# Reading a nanobody interface on a Tenacibaculum PLAT domain protein, one mutation at a time

The target is a PLAT domain-containing protein from Tenacibaculum, possibly one domain of a longer chain.

Target sequence: MKEYLIWILLFTTATSSAQEKVFLNSGKTFKIEKKYYVNEIILNSDSTFIQRYYEFREKNGIESYKNSVPEIESNGTYSKSGKYYLFDQKSPNDFVNDYFKLTENKLIYLYCREGKWRKGARFKLKSE

Starting binder, a nanobody, numbered like the target sequentially along the chain shown: QVQLVESGGGLVQAGDSLRLSCAASGLTSRFLVMGWFRQAPGREREFVASISRSGSPYYGTDSVKGRFAISRDNAKNTMYLQMNSLKPEDTAVYYCAADGPRMYDDDELYWGQGTQVTVSS

Here is the predicted structure of the unmutated complex.
Amino acid sequence: MKEYLIWILLFTTATSSAQEKVFLNSGKTFKIEKKYYVNEIILNSDSTFIQRYYEFREKNGIESYKNSVPEIESNGTYSKSGKYYLFDQKSPNDFVNDYFKLTENKLIYLYCREGKWRKGARFKLKSE
Amino acid sequence: QVQLVESGGGLVQAGDSLRLSCAASGLTSRFLVMGWFRQAPGREREFVASISRSGSPYYGTDSVKGRFAISRDNAKNTMYLQMNSLKPEDTAVYYCAADGPRMYDDDELYWGQGTQVTVSS
Repeated sequence: MKEYLIWILLFTTATSSAQEKVFLNSGKTFKIEKKYYVNEIILNSDSTFIQRYYEFREKNGIESYKNSVPEIESNGTYSKSGKYYLFDQKSPNDFVNDYFKLTENKLIYLYCREGKWRKGARFKLKSE
Repeated sequence: QVQLVESGGGLVQAGDSLRLSCAASGLTSRFLVMGWFRQAPGREREFVASISRSGSPYYGTDSVKGRFAISRDNAKNTMYLQMNSLKPEDTAVYYCAADGPRMYDDDELYWGQGTQVTVSS
């Protein structure tokens, strides 16, 4: 067996096991009650995603959101559609498949209403 | 299409109890906080109570705390307001509301048509 095959295997296992990008959107909302939220979108290199949405009555929940159970968790795949990307959720549910724009450090939610495309929540790539 | 339908209102005497229901349909898997508001004639709509998806309640004023109990049954997509020790000041149209996650820049906030509660002395 040639030594460069060992290097290839080491590189492929390292690259295939660890590439995820975590995008966060957080803030305050006041519709029914005053609440603080974290919206987390994880994009994996295998074209899968996980979205978790958290809400808190106290602002300090934002910094420690990972210690909490999300209100909503969804998953599926994403794919490129022209200039944009599309979420394709696995389970039948009430969510509409939505689009997003992806830059190096931002994810921008896109949706269609009354025949017009609109920008929604803006997510920032979590550093490290 | 999202629908919230209140029921259980009516005419009662002071001191009586009443249970309101709000049946939800449509995008119910996206509903997070649900709540009750009320509006008396000539007054602005006021917050009564809300409940998180996990069942954690929040009450608007001390005057309803201890007399009213909010609950929800996520399997039935239904929220309830148990109103005890009713007073004439509780007379109002009671509205159900539901919100969703913050994904859009617009409001994901839905309202029912309301149910009348009248408390006579």

Every structure and every effect on binding described here came from a structure prediction model, not from a laboratory measurement.

## CDR1 beside the target's Ile72

Step 1 put valine in place of Leu32, in the binder's CDR1. The variant scored above the reference, so Val32 was carried forward. Leu32 had rested against the target's Tyr53, Glu55 and Ile72; Val32 kept all three and added Glu71. Nearby, the backbone of the binder's Arg53 gained a hydrogen bond to Glu71, while Val33 lost its contact with the target's Glu33. A shorter side chain that is still hydrophobic may simply have suited this spot better.

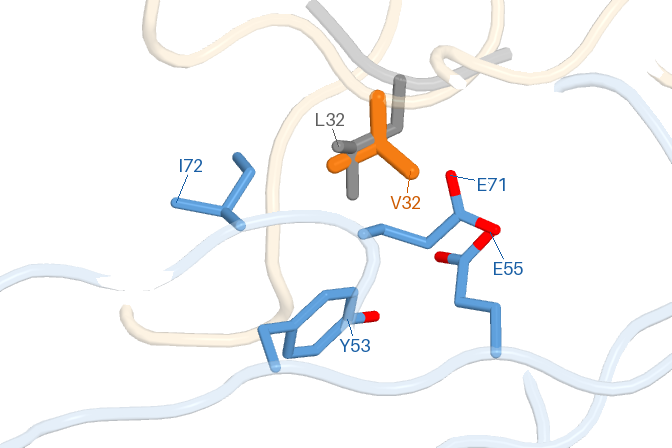
Leucine 32 (gray) and the valine that replaced it (orange), with the target's Tyr53, Glu55, Glu71 and Ile72 in blue. Only one of the repeated predictions is pictured each time, with dashes for its possible hydrogen bonds; only those that persist from model to model count as bonds in the text.

Step 2 put methionine in place of Phe31, next door in CDR1. Predicted affinity was about level with the reference, which stayed as it was. Phe31 had only grazed the target's Ile72, and Met31 made no steady contact at all. With so little contact to begin with, there was probably little to lose.

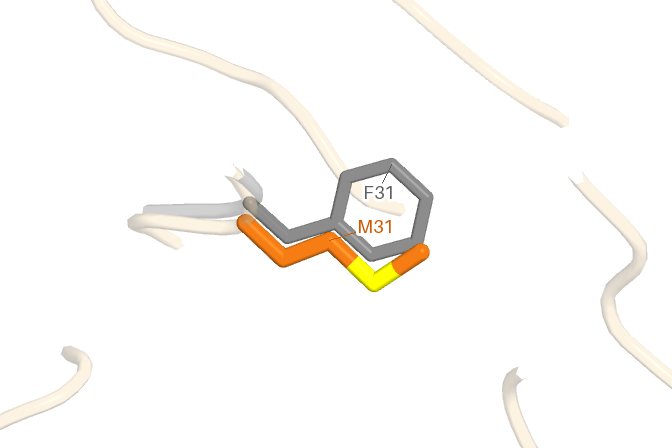
Methionine in place of Phe31, with no target residue close enough to be drawn.

## CDR2 beside Glu33 and Arg57

Step 3 put phenylalanine in place of Tyr58, in CDR2. It scored much the same as the reference and was not carried forward. Tyr58 had lain against the target's Glu33; Phe58 did so too, and also touched the target's Arg57. The two side chains differ only by a hydroxyl group, which therefore seems to matter little here.

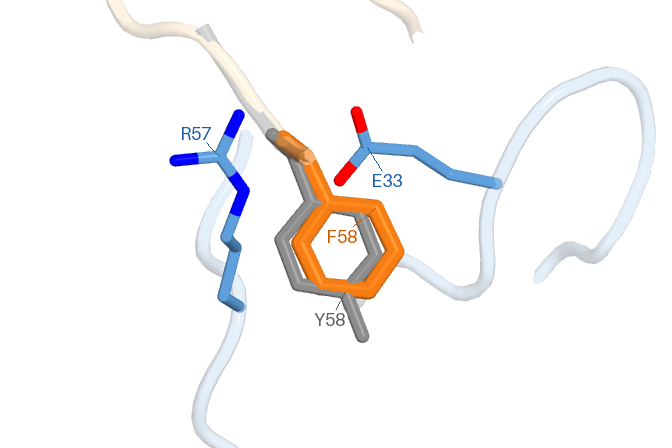
Phenylalanine in place of Tyr58, near the target's Glu33 and Arg57.

Step 4 made four mutations together: glycine in place of Ser29 (CDR1), aspartate in place of Ser50, alanine in place of Ser56 (both CDR2) and aspartate in place of Glu108 (CDR3). The combination scored far below the reference and was dropped. Ser29 had held the target's Asp94 through both backbone and side chain, and Gly29 made only slight contact there. Ser56 had bonded to Arg57 in the same double fashion, and Ala56 merely grazed it. Asp50 exchanged a hydrogen bond with Glu33 for salt bridges with the target's Lys35 and Arg57. At position 108, a backbone hydrogen bond to Lys31 disappeared. The new salt bridges may not have repaid the hydrogen bonds lost, but four simultaneous changes leave no single one to blame.

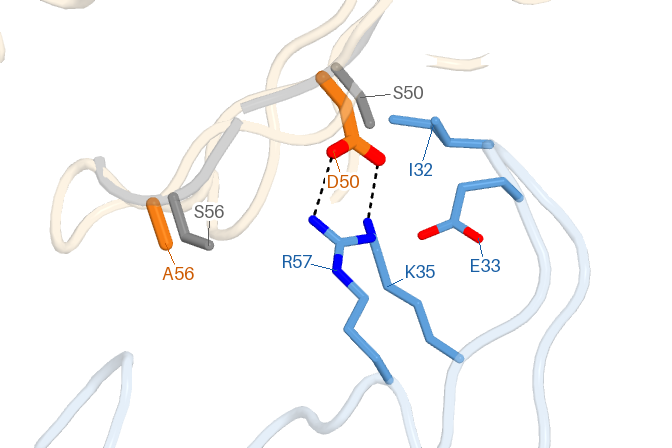
Aspartate in place of Ser50 and alanine in place of Ser56, with the target's Ile32, Glu33, Lys35 and Arg57.

## From the Asp94 edge to Lys35

Step 5 put asparagine in place of Thr28, in CDR1. Predicted affinity was lower than the reference's, and threonine stayed. The residue itself changed little: Thr28 had brushed the target's Asp94, and Asn28 brushed both Asp94 and Phe95. Its neighbor Ser29, however, lost its side-chain hydrogen bond to Asp94, which may be part of the cost. The backbone bond from Glu108 to Lys31 went too, but step 3 had lost the same bond without a visible penalty.

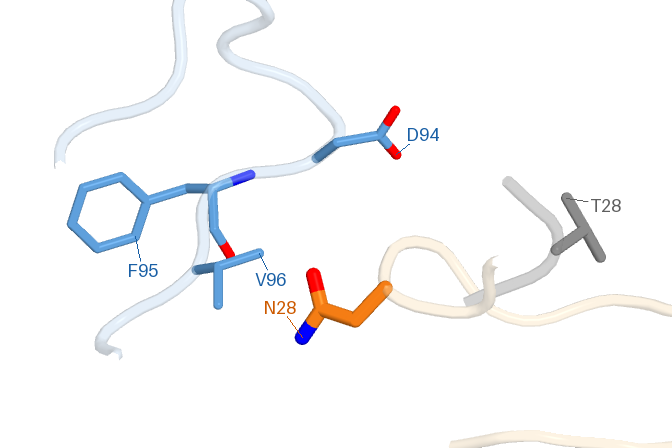
Asparagine in place of Thr28, the old binder laid onto the new pose, with the target's Asp94, Phe95 and Val96.

Step 6 returned to CDR2 with histidine in place of Tyr58. No real difference in score appeared, and the reference was kept. His58 rested against the target's Glu33 just as Tyr58 had. Any flat aromatic ring may be able to fill this place.

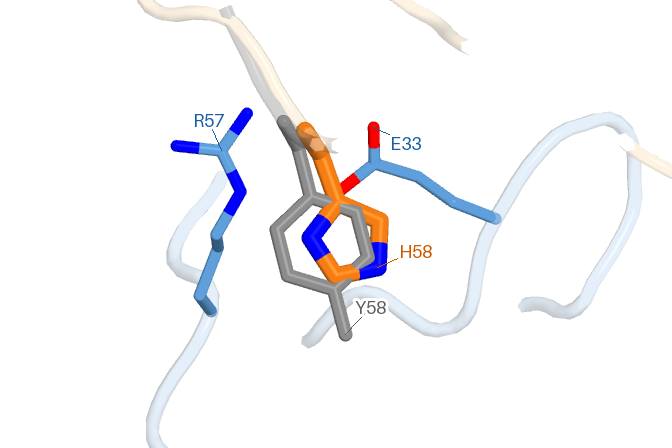
Histidine in place of Tyr58, near the target's Glu33 and Arg57.

Step 7 combined leucine in place of Val33 (CDR1), tryptophan in place of Ser56, tryptophan in place of Tyr58 (both CDR2) and glutamine in place of Asp99 (CDR3). Predicted affinity was far lower, and none of the four was carried forward. Asp99 had formed a salt bridge with the target's Lys35 while touching Lys31 and Ile32. Gln99 kept Ile32 and gained hydrogen bonds to Thr29 and to the backbone of Ile32, but the salt bridge was gone. Trp56 gave up both hydrogen bonds to Arg57 and found no steady contact in exchange. Leu33 and Trp58, by contrast, each kept their old neighbors and added one: Glu55 for Leu33, Arg57 for Trp58. A neutral glutamine cannot replace aspartate's charge opposite Lys35, which may explain part of the drop, though the mutations were not separated.

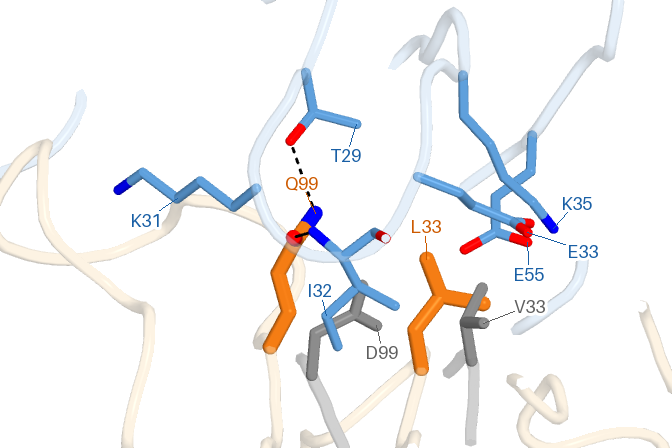
Glutamine in place of Asp99 and leucine in place of Val33, with the target's Thr29, Lys31, Ile32, Glu33, Lys35 and Glu55.

## CDR3 across the target's strands

Step 8 put proline in place of Ala98, in CDR3. It scored far below the reference, and alanine stayed. Ala98 had touched the target's Ile32 only lightly, so the direct loss was small. The whole predicted pose moved, though: Arg53 lost its backbone bond to Glu71, and Ser56 lost both of its bonds to Arg57. Proline's rigid ring restricts the backbone, and CDR3 probably could not keep its former shape around it.

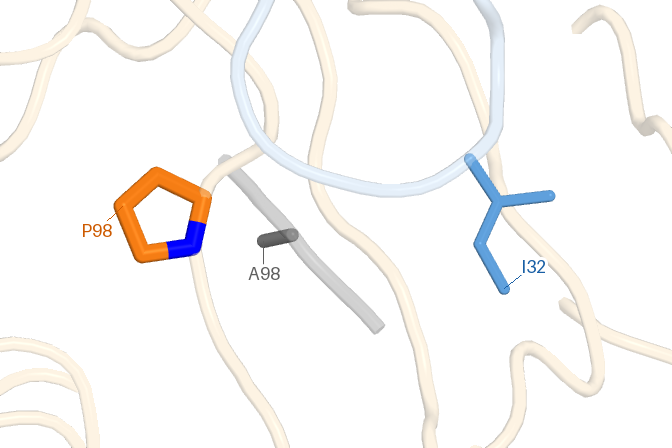
Proline in place of Ala98, near the target's Ile32.

Step 9 made four mutations: isoleucine in place of Phe31 (CDR1), threonine in place of Pro57 (CDR2), and proline in place of Arg102 and leucine in place of Met103 (both CDR3). Together they scored above the reference, and all four were carried forward. Ile31 grazed the target's Ile72 as Phe31 had. Thr57 gained a backbone hydrogen bond to the target's Arg57. Pro102 kept contact with Tyr37 and Tyr53 but gave up backbone bonds to Asn39 and Tyr53. Leu103 still lay against Tyr109 and Phe123, with its backbone bonded to that of Ala121, and let go only of Gln51. Elsewhere, the binder's Arg30 formed a salt bridge with Asp98 and Ser52 a hydrogen bond with Glu71, while Ser56 lost its bonds to Arg57. Hydrophobic side chains at 102 and 103 plausibly suit these aromatic neighbors, but which mutation brought the gain is unknown.

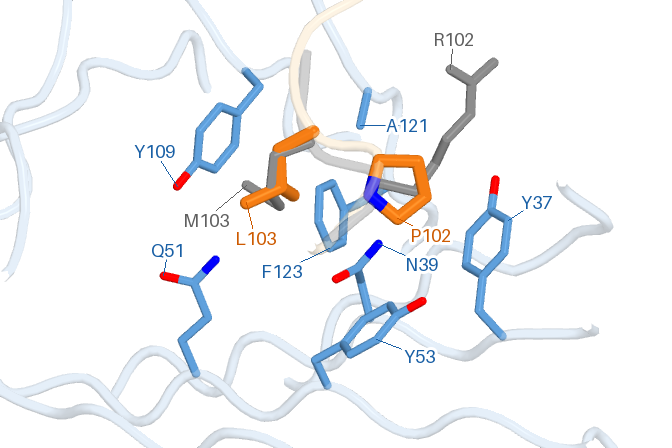
Leucine in place of Met103 and proline in place of Arg102, with the target's Tyr37, Asn39, Gln51, Tyr53, Tyr109, Ala121 and Phe123.

Step 10 placed arginine at Ile31 (CDR1), and threonine at Asp99, glycine at Leu103 and proline at Asp107 (all CDR3). The result scored far below the new reference and was dropped. The model could not settle on how this variant would sit, so it offers no new contacts to interpret. What the reference had at stake is clearer: Asp99's salt bridge with Lys35, and Leu103's contacts with Tyr109 and Phe123. Threonine lacks the charge for the first and glycine the side chain for the second, so either loss could have contributed.

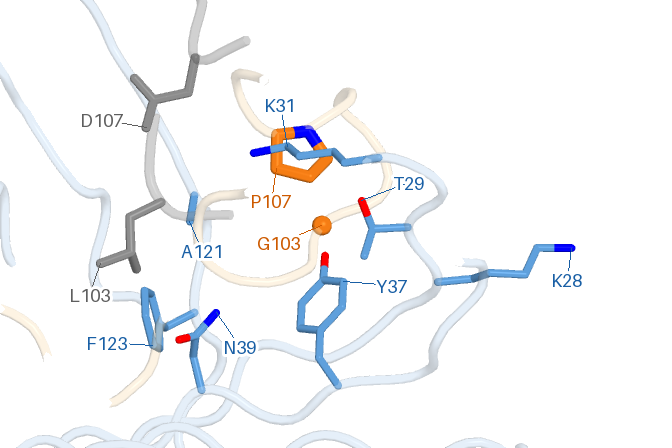
Glycine in place of Leu103 and proline in place of Asp107, the variant laid onto the earlier design's pose, with the target's Lys28, Thr29, Lys31, Tyr37, Asn39, Ala121 and Phe123.

## CDR1 and CDR2 revisited

Step 11 tested leucine in place of Val33 by itself. Its score was on a par with the reference, which did not change. Val33 had touched the target's Ile32; Leu33 added Glu33 and Lys35. Why these extra contacts brought no predicted gain is not evident from the structure. The result does suggest that leucine here was not the main trouble in step 7.

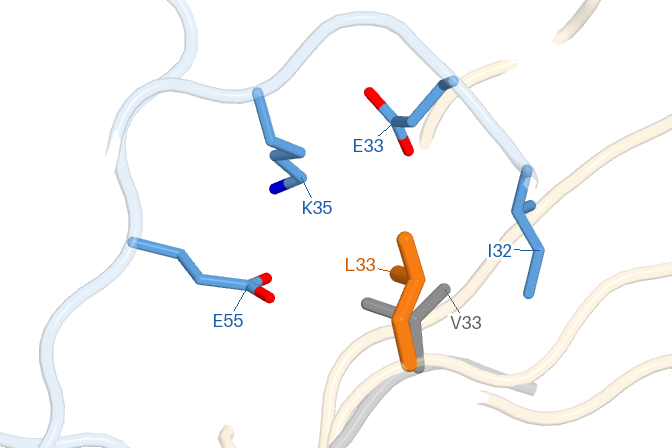
Leucine in place of Val33, with the target's Ile32, Glu33, Lys35 and Glu55.

Step 12 put serine in place of Thr57, in CDR2. Predicted affinity was essentially unchanged, and threonine was kept. The backbone hydrogen bond to the target's Arg57 gave way to a slight contact, so that bond seems to contribute little.

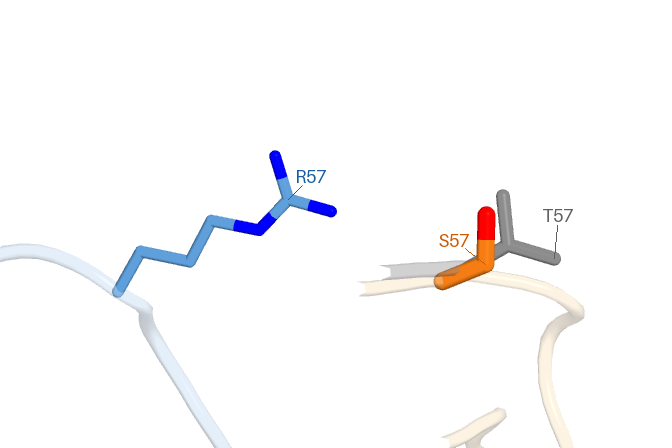
Serine in place of Thr57, near the target's Arg57.

Step 13 brought in aspartate for Ser29 (CDR1), lysine for Arg53 and arginine for Tyr58 (both CDR2), and isoleucine for Leu109 (CDR3). The set came out neither clearly above nor clearly below the reference, and was left behind. Asp29 gained a hydrogen bond to the target's Ser91 but set a negative charge near Asp94. Arg58 formed a salt bridge with Glu33 yet sat close to Arg57, another positive charge. Lys53 kept the backbone bond to Glu71, and Ile109 kept Lys31 and Ile32. Attraction and repulsion may roughly have canceled.

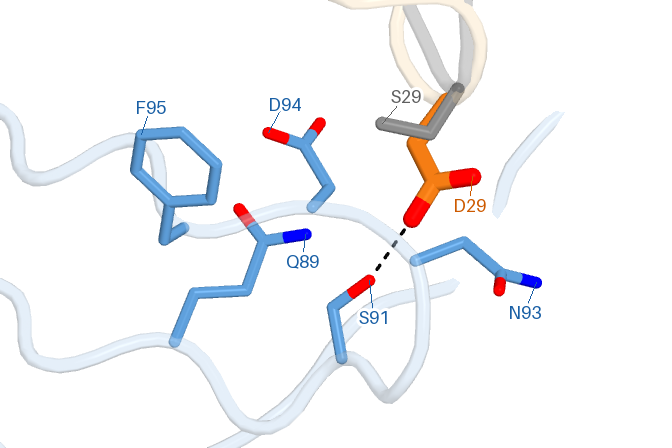
Aspartate in place of Ser29, with the target's Gln89, Ser91, Asn93, Asp94 and Phe95.

## All three loops together

Step 14 exchanged Leu27 for isoleucine (CDR1), Ser54 for asparagine, Ser56 for glutamine (both CDR2) and Pro101 for glutamine (CDR3). It too scored about the same, and the reference stood. Ile27 still touched the target's Asp94. Asn54 kept its backbone bond to Glu71, and its side chain bonded to the backbones of Val69 and Pro70 instead of to Glu71. Neither residue at 56 made steady contact. Gln101 held on to Tyr53 and Ile72 and added a hydrogen bond to Asn39. Gains and losses may have been close to balanced.

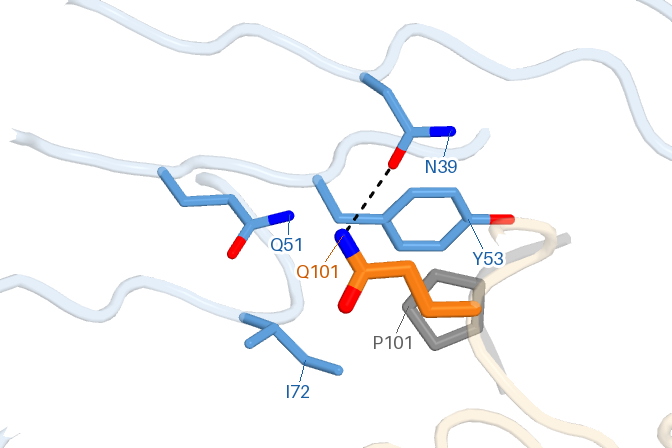
Glutamine in place of Pro101, with the target's Asn39, Gln51, Tyr53 and Ile72.

Step 15 introduced aspartate for Leu27 (CDR1), histidine for Ser50, phenylalanine for Ser56 (both CDR2) and glutamate for Ala98 (CDR3). This variant scored below the reference and was not adopted. Three of the new residues found partners: His50 kept the hydrogen bond to Glu33, Phe56 touched Arg57, and Glu98 formed a salt bridge with Lys31. Asp27, however, left the Asn93 to Phe95 stretch and only grazed Val96. Ser52, Arg53 and Ser54 also lost hydrogen bonds to Glu71, which may have outweighed the gains; the cause cannot be pinned to one mutation.

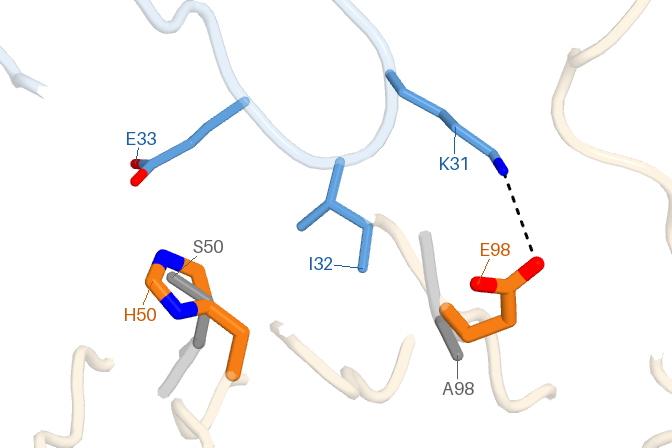
Histidine in place of Ser50 and glutamate in place of Ala98, with the target's Lys31, Ile32 and Glu33.

The best design overall was therefore the reference set in step 9, which scored far above the starting binder. It carries Ile31, Val32, Thr57, Pro102 and Leu103.

Final sequence: QVQLVESGGGLVQAGDSLRLSCAASGLTSRIVVMGWFRQAPGREREFVASISRSGSTYYGTDSVKGRFAISRDNAKNTMYLQMNSLKPEDTAVYYCAADGPPLYDDDELYWGQGTQVTVSS

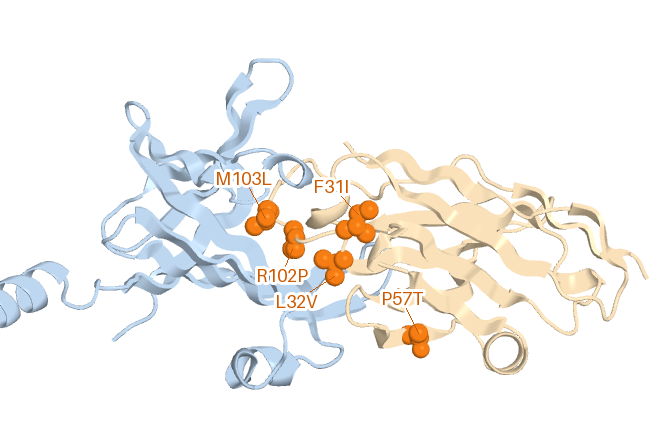
The whole final complex, target in pale blue and binder in pale orange, with the side chains that differ from the start as orange spheres.

## What this target wants from a binder

The predictions favor a hydrophobic center with well-placed charges around it. At position 32, valine did better than leucine against Tyr53, Glu71 and Ile72. Leu103 beside Tyr109 and Phe123, and Pro102 beside Tyr37 and Tyr53, belong to the best design, although they arrived together with two other mutations.

Position 99 appears to want a negative charge facing Lys35. Both neutral replacements came with large drops, but always in company. Asp106, which forms a salt bridge with Arg113, was never varied, so its importance is only presumed. In CDR2, Ser50 bonds to Glu33, while Ser52, Arg53 and Ser54 gather around Glu71; keeping those bonds looks prudent.

Other positions are forgiving. Position 58 accepted phenylalanine or histidine alone, position 33 accepted leucine, and position 57 accepted serine, all without a clear change.

The clearest thing to avoid is proline at 98, where a single mutation shifted the whole pose. Asparagine at 28 was also unfavorable by itself. The remaining cautions are weaker, because they come from grouped mutations: glycine at 103, and aspartate at 27. Extra contacts alone are no guarantee either, since several variants gained them without any predicted benefit.